Interviewer: The target is a TusA family sulfurtransferase from Vibrionaceae, possibly just one domain of the protein. Its site is a mostly helical surface with a short stretch of loop, and the design is a 91-residue minibinder.

Target sequence: MEPVLLNLTTERCPMALLLAKRAAQSLNVGDKLEIHITDTGARQDIPRYLSNHGFIIDVQLDNRQVLEIIVTKRQ

Starting binder sequence: DMLELVDSIIRNEGKSPIQAAAEVANGYILLLRDVVKMGTVTKRTLRKIIAQFETGKNEIIRKNGKYAKEIRAIMESAKRTMYEVLKFAPN

The predicted pose of the binder on its target:
């Protein structure tokens, strides 16, 4: 199934984290959410928050410009 | 951007400006509670977040003048709650 894209590359915390939380909480089991993040704080905070709240994080790309992750709901 | 999120909730979920503002305000409260519990933020960081919330509140009220009184009441109440949460964060 094609992931839903959440582009947070123009967002900073706390708005970035709030948007990621809202999008992840709308996931059903089997759905994938792809998130793109540039803000240094958000790149650390979003994966940490989601993995602590029942989501699985799969890193697709991690370079100086962007972090791209796939988020799925842990059953 | 808080204003963009409020606009999206109105447009995509069919909610009133008052309902959308309330949802965003509640989202901030719950997020602050979560991050304080995790021990990942300081009082300084939370004060910065609340200042950003204040800026967003003013923008939302300005765009939704018909509902300004109600939106202000909701968001001022939320701000007071966020300051209560702040007390539990480390210095």
């Amino acid at each position: 199934m094609e992931p839903v894209l959440l582009n947070l590359t123009t967002e900073r915390c706390p708005m970035a984290l709030l948007l990621a939380k809202r999008a992840a909480q709308s996931l059903n089991v089997g759905d994938k959410l792809e998130i793109h993040i540039t803000d240094t704080g958000a790149r650390q905070d979003i994966p940490r928050y989601l993995s602590n709240h029942g989501f699985i994080i799969d890193v697709q790309l991690d370079n100086r410009q962007v972090l791209e992750i796939i988020v799925t709901k842990r059953q | 951007d808080m204003l963009e999120l409020v606009d999206s909730i109105i447009r995509n979920e069919g909610k009133s400006p008052i309902q959308a503002a309330a949802e965003v305000a509640n989202g901030y409260i719950l997020l602050l509670r979560d991050v304080v519990k995790m021990g990942t933020v300081t009082k300084r960081t939370l004060r910065k977040i609340i200042a950003q919330f204040e800026t967003g509140k003013n923008e939302i009220i300005r765009k939704n003048g018909k509902y300004a009184k109600e939106i202000r009441a909701i968001m001022e109440s939320a701000k007071r709650t966020m300051y209560e949460v702040l007390k539990f964060a480390p210095n």

What does the site offer?

Designer: The target's Pro14, Met15, Leu17, Leu18 and Leu19 form a hydrophobic patch. The site also includes the charged Lys21, Arg22, Asp45 and Arg48, the aromatic Tyr49, and a loop from Glu11 to Cys13. All structures and outcomes here are computed, not measured.

Interviewer: Each trial is compared with the working design, the best so far, which at first is the starting binder. Does D34W compromise recognition of the target?

Designer: Yes, predicted recognition is compromised. Asp34, on the binder's second helix, forms a salt bridge with target Lys21, and both hydrogen-bonds to and rests against target Tyr49. With tryptophan, no reliable bound arrangement emerges, perhaps because a bulky neutral ring suits this polar spot poorly.

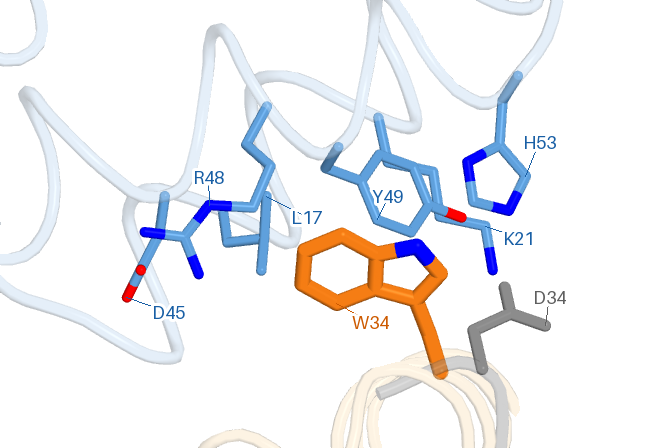
D34W laid onto the earlier pose near target Lys21 and Tyr49, with the old side chain gray, the new one orange and target residues blue. Each close-up shows one of several predicted models, with close polar atoms joined by dashes; the text counts only contacts that most of the models share.

Interviewer: Can you tell me whether D34I improves or worsens binding?

Designer: Neither; it looks neutral in the prediction. However, the binder sits differently, with Ile34 against target Val4 and Leu6 instead of Lys21 and Tyr49. The tie therefore does not show that isoleucine can do the aspartate's job, and Asp34 stays.

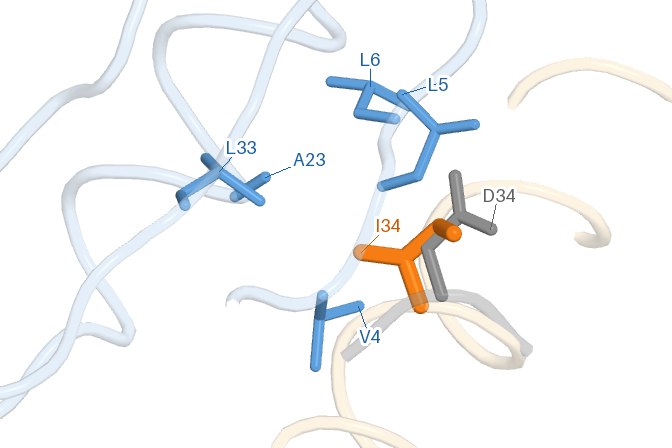
D34I near target Val4 and Leu6, with the old binder laid onto the new pose.

Interviewer: What happens to binding if we go with L5K?

Designer: It is predicted to weaken. Leu5, on the binder's first helix, lies against target Leu19 and Arg22, while the lysine variant cannot be placed with confidence. Lysine probably gives up hydrophobic contact and brings a positive charge close to the arginine.

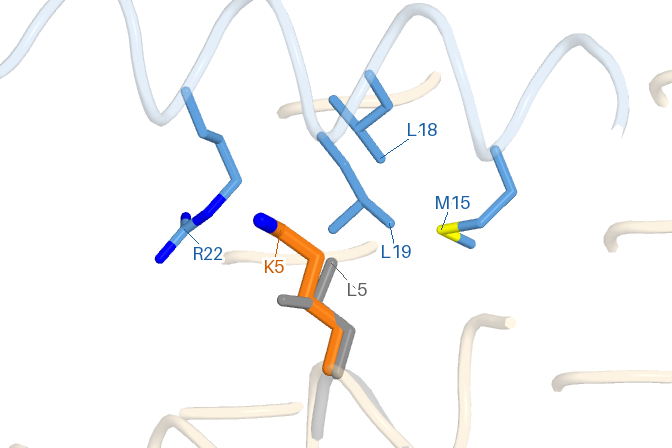
L5K laid onto the earlier pose, near target Leu19 and Arg22.

Interviewer: Would you classify E13W as affinity-enhancing, affinity-reducing or neutral?

Designer: Affinity-reducing, as modelled. Glu13, also on the binder's first helix, makes a salt bridge with target Arg22. Tryptophan cannot supply that charge pairing, which may be why the variant's placement is uncertain.

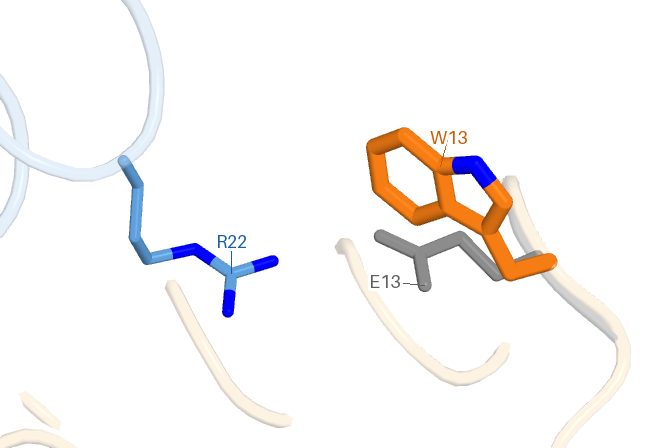
E13W laid onto the earlier pose, beside target Arg22.

Interviewer: Does E13R compromise recognition?

Designer: Yes, recognition is expected to suffer. The binder's negative partner for target Arg22 becomes positive, and no convincing complex appears. Repulsion may contribute, but the loss of the salt bridge would account for both the tryptophan and arginine results.

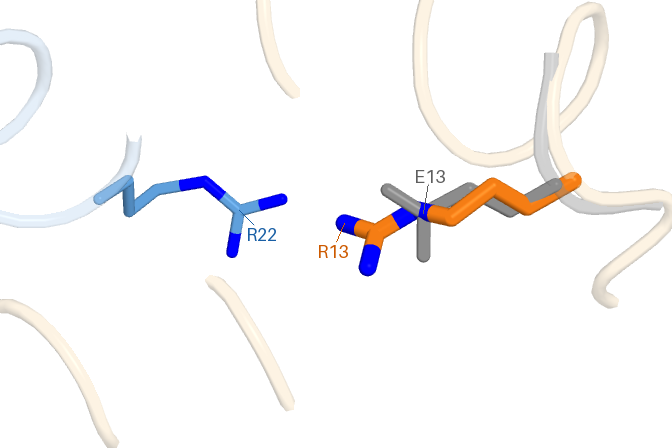
E13R laid onto the earlier pose, beside target Arg22.

Interviewer: Does L31M improve or worsen binding?

Designer: It worsens predicted binding. Leu31, on the binder's second helix, meets target Leu17 and Leu18, and with methionine the binding mode is unclear. Both side chains are hydrophobic, so the difficulty may be methionine's longer reach or greater flexibility.

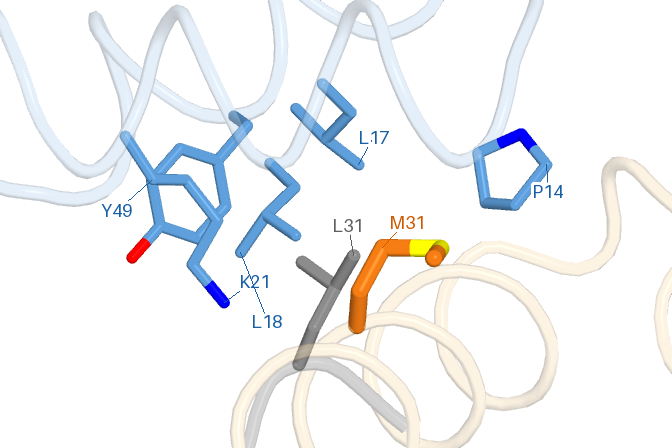
L31M with target Pro14, Leu17, Leu18 and Lys21.

Interviewer: What happens if we go with M38R?

Designer: Modelled binding gets weaker. Met38, late in the binder's second helix, rests against target Arg48, Tyr49 and His53. The arginine variant has no dependable docking position, plausibly because it puts a positive charge beside target Arg48, where an uncharged chain can lie comfortably.

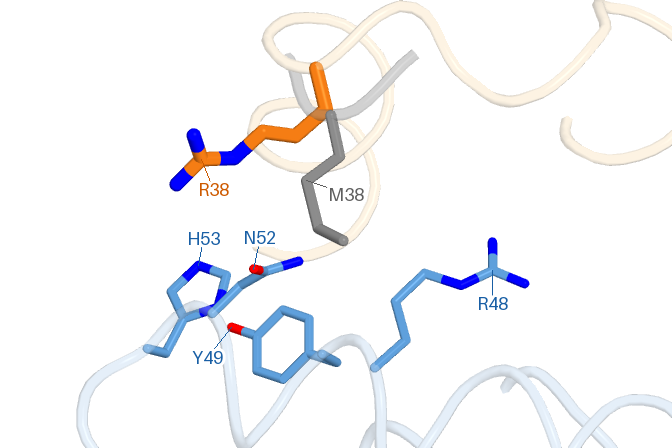
M38R laid onto the earlier pose, near target Arg48, Tyr49 and His53.

Interviewer: How would you classify the effect of Q52F on affinity?

Designer: It is predicted to reduce it. Gln52, on the binder's third helix, only grazes target Cys13 and Pro14, yet phenylalanine leaves the complex poorly defined. Such light contacts explain little, though a rigid nonpolar ring may suit this loop less well than a flexible amide.

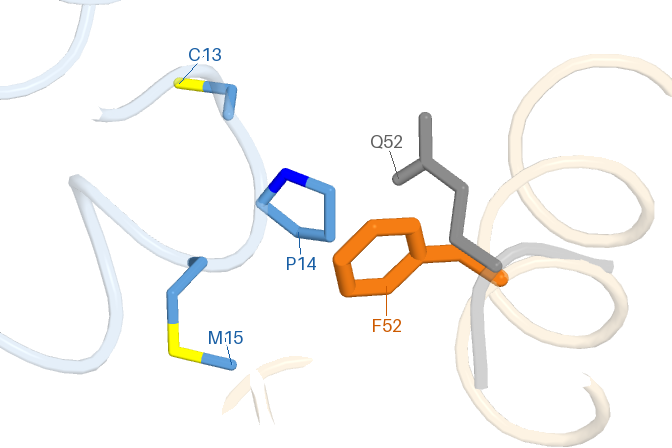
Q52F with target Cys13, Pro14 and Met15.

Interviewer: Does L5F compromise recognition of the target?

Designer: No, predicted recognition is essentially unaffected. The binder's Phe5 keeps leucine's contacts with target Leu19 and Arg22 and also reaches Met15 and Leu18. Meanwhile, binder Lys15 comes close to target Arg22, and those like charges may offset the extra packing. The working design keeps Leu5.

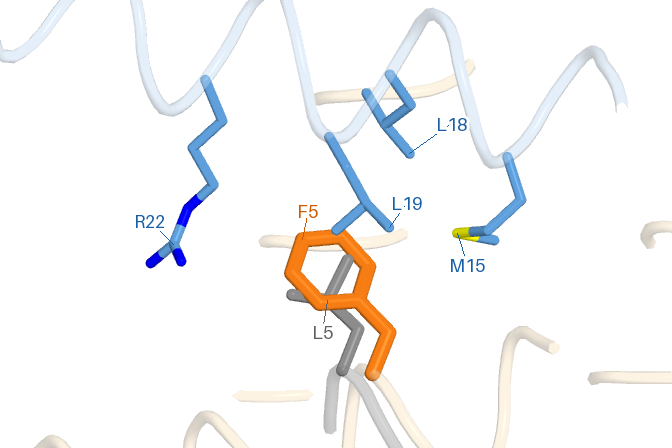
L5F with target Met15, Leu18, Leu19 and Arg22.

Interviewer: Can you tell me whether D34R improves or worsens binding?

Designer: It worsens it in the prediction. The binder's Asp34 pairs with target Lys21 and hydrogen-bonds to target Tyr49, whereas the arginine variant finds no well-supported position. Reversing the charge probably turns attraction to the lysine into repulsion.

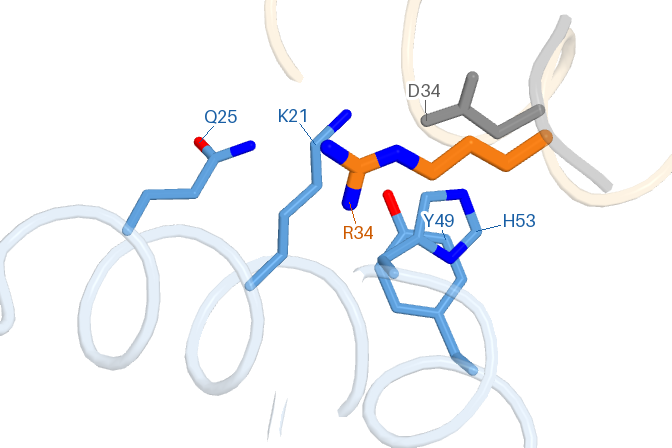
D34R laid onto the earlier pose, near target Lys21 and Tyr49.

Interviewer: What happens to binding with I9W?

Designer: It is expected to weaken. Ile9, on the binder's first helix, leans on target Arg22, and tryptophan leaves the docking unresolved. The large ring might crowd that arginine, which also forms salt bridges with binder Glu13 and Glu23.

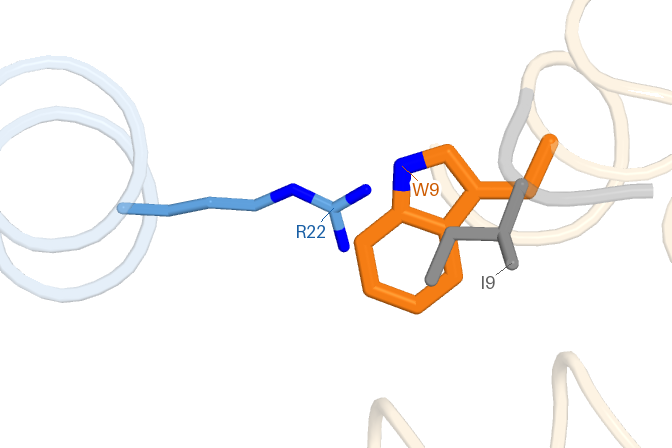
I9W beside target Arg22.

Interviewer: Is L31T affinity-enhancing, affinity-reducing or neutral?

Designer: Strongly affinity-enhancing, as computed. The binder's Leu31 contacts target Leu17 and Leu18, while Thr31 sits against Pro14 and Leu17 and hydrogen-bonds to Lys21. Elsewhere, binder Leu32 reaches target Pro14, and target Asp45 gains packing from binder Met38 and a hydrogen bond from binder Thr40. Binder Asp34 loses its hydrogen bond to target Tyr49.

Taken with the methionine result, this suggests that a shorter side chain lets the second helix settle more favorably. L31T enters the working design.

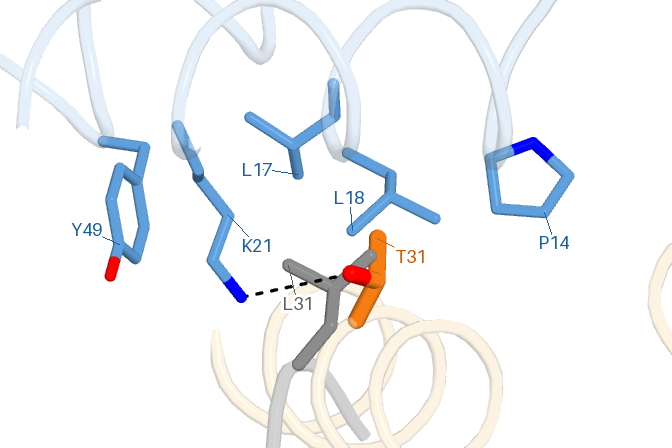
L31T with target Pro14, Leu17, Leu18 and Lys21.

Interviewer: On that background, does I49L compromise recognition?

Designer: Yes, severely, according to the prediction. Ile49, on the binder's third helix, touches target Pro14, and the leucine variant has no trustworthy placement. The two residues are isomers that branch at different carbons, so shape probably matters here beyond simple hydrophobicity.

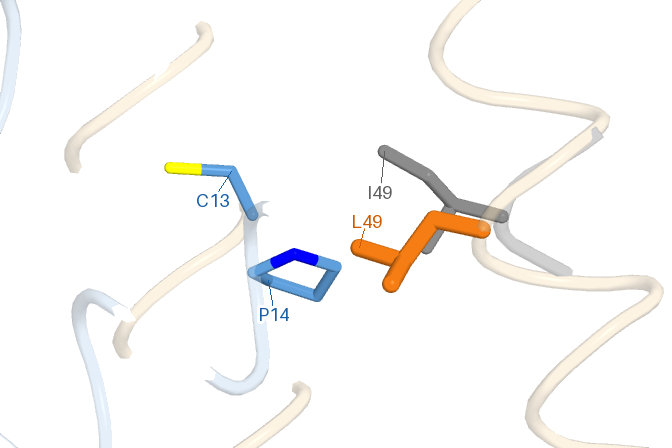
I49L laid onto the earlier pose, near target Cys13 and Pro14.

Interviewer: With Thr31 in the binder, does L5K improve or worsen binding?

Designer: It greatly worsens predicted binding. The binder's Leu5 now lies against target Leu18 as well as Leu19 and Arg22, and lysine again leaves the complex uncertain. In both backgrounds, a positive charge seems ill suited to a hydrophobic patch bordered by arginine.

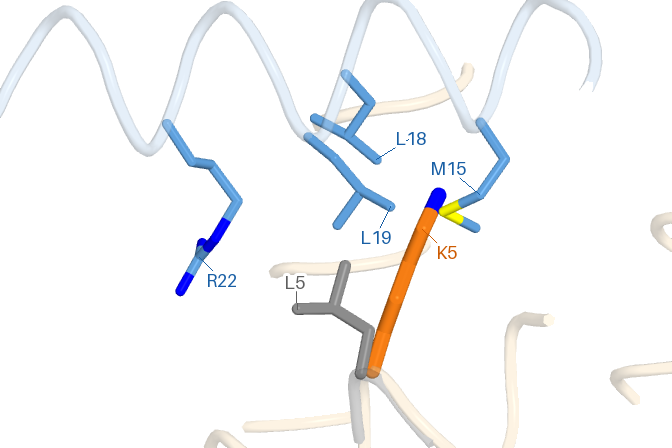
L5K laid onto the earlier pose, near target Leu18, Leu19 and Arg22.

Interviewer: What happens if we go with V35N?

Designer: Computed binding gets much weaker. Val35, on the binder's second helix, only brushes target Leu17 and Asp45, yet asparagine yields no clear binding mode. Those contacts do not explain so large a loss. Possibly the polar amide is poorly satisfied there or unsettles the binder's own packing.

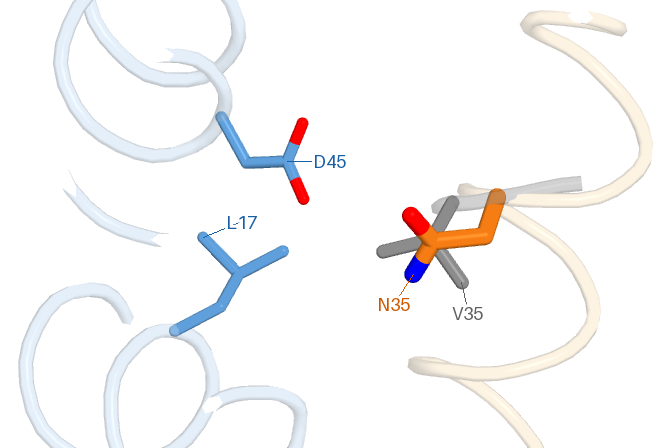
V35N laid onto the earlier pose, near target Leu17 and Asp45.

Interviewer: How would you classify M38L?

Designer: Neutral for predicted affinity. The binder's Met38 contacts target Asp45, Arg48 and Tyr49. Leucine keeps Asp45 and Arg48, loses the tyrosine and adds a backbone hydrogen bond to Arg48. Another nonpolar side chain appears acceptable here, but the working design retains methionine.

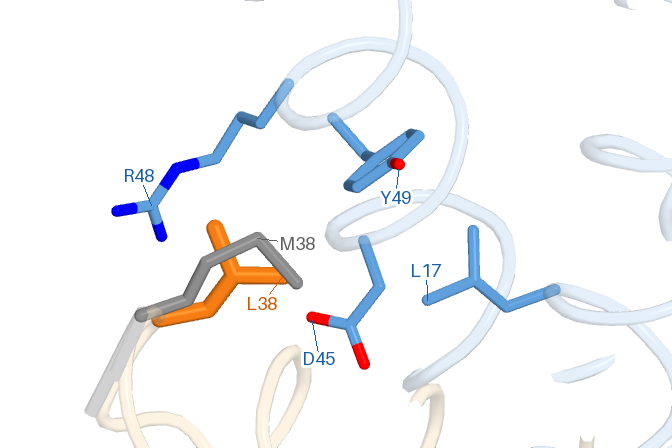
M38L with target Asp45, Arg48 and Tyr49.

Interviewer: Does L30D compromise recognition of the target?

Designer: No, predicted recognition improves greatly. Position 30, on the binder's second helix, makes only glancing contact with target Lys21 as either leucine or aspartate, so the contacts do not explain the gain. Longer-range attraction to the lysine is one possibility, although no salt bridge appears. L30D joins L31T in the working design.

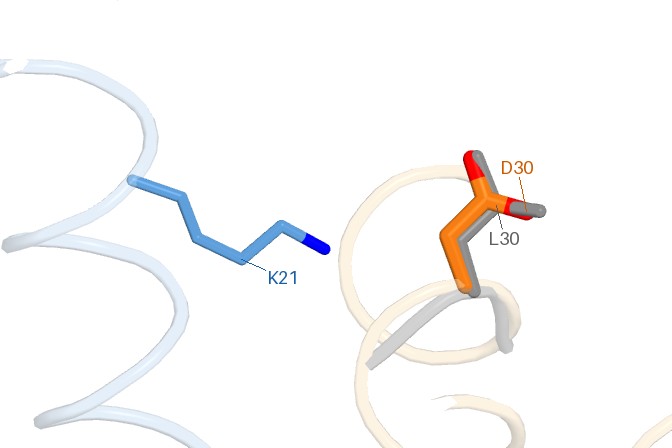
L30D beside target Lys21.

Interviewer: Does D30W improve or worsen binding?

Designer: It worsens modelled binding. Tryptophan, like aspartate, scarcely reaches target Lys21. Farther away, target Glu11 loses a backbone hydrogen bond with binder Asp1, though it also escapes the nearby like charge of binder Glu4. Aspartate's advantage over both leucine and tryptophan fits a preference for negative charge, without proving it. Asp30 stays.

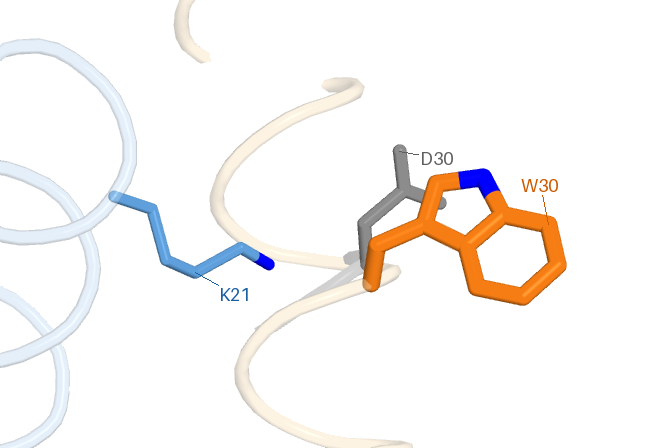
D30W beside target Lys21.

Interviewer: What happens to binding if we go with I49Y?

Designer: It is predicted to improve by a wide margin. Where isoleucine touches target Pro14, the binder's new Tyr49 covers both Cys13 and Pro14. Binder Leu5 also gains contact with target Met15, and binder Thr40 with target Gln44 and Arg48. Aromatic rings often sit well against proline, so a broad, flat face may offer what neither isoleucine nor leucine can. This replacement is carried forward.

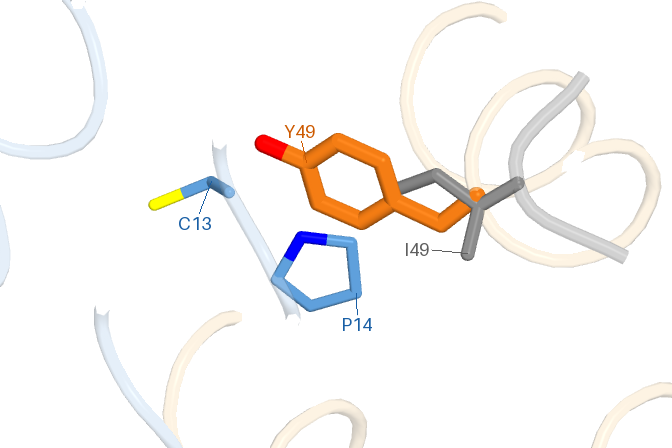
I49Y with target Cys13 and Pro14.

Interviewer: Which design ranks best overall?

Designer: The L30D/L31T/I49Y variant, which is predicted to bind far better than the start and has a confidently modelled interface.

Its sequence is: DMLELVDSIIRNEGKSPIQAAAEVANGYIDTLRDVVKMGTVTKRTLRKYIAQFETGKNEIIRKNGKYAKEIRAIMESAKRTMYEVLKFAPN

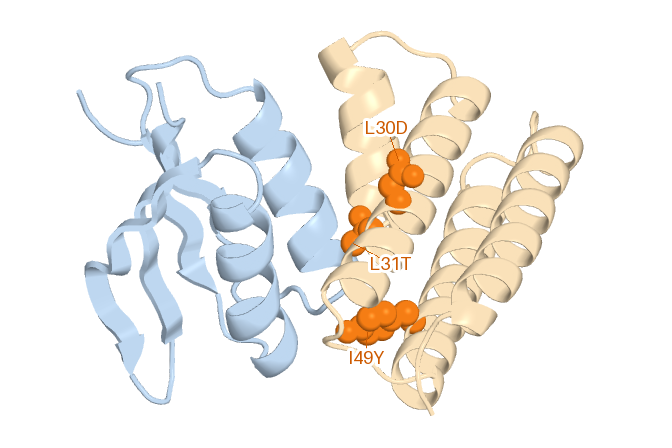
The whole final complex, with the target pale blue, the binder pale orange and the L30D/L31T/I49Y side chains as orange spheres.

Interviewer: What does this target want from a binder?

Designer: The predictions favor well-fitted cover for its hydrophobic patch. Target Pro14 is surrounded by the binder's Tyr28, Thr31, Leu32 and Tyr49, with an aromatic ring favored at binder position 49 and a short side chain at 31. Thr31's hydrogen bond to target Lys21 is absent from the final complex, so its size may matter more than that bond. Binder position 5 suits leucine or phenylalanine against target Met15, Leu18 and Leu19, and position 38 suits methionine or leucine against target Asp45 and Arg48.

Around that patch, they favor acidic partners for the target's positive charges: binder Glu13 and Glu23 for Arg22, and binder Asp34 for Lys21, with Asp30 nearby. Polar side chains complete the edges, as binder Thr40 hydrogen-bonds to target Asp45, and binder Gln52 to target Arg12 and the backbone of Cys13.

On the binder, the predictions argue against positive charge at positions 5, 13, 34 and 38, tryptophan at 9, 13, 30 and 34, phenylalanine at 52 and asparagine at 35. Even the conservative L31M and I49L lower predicted binding, so a side chain appears to need a matching shape as well as suitable chemistry.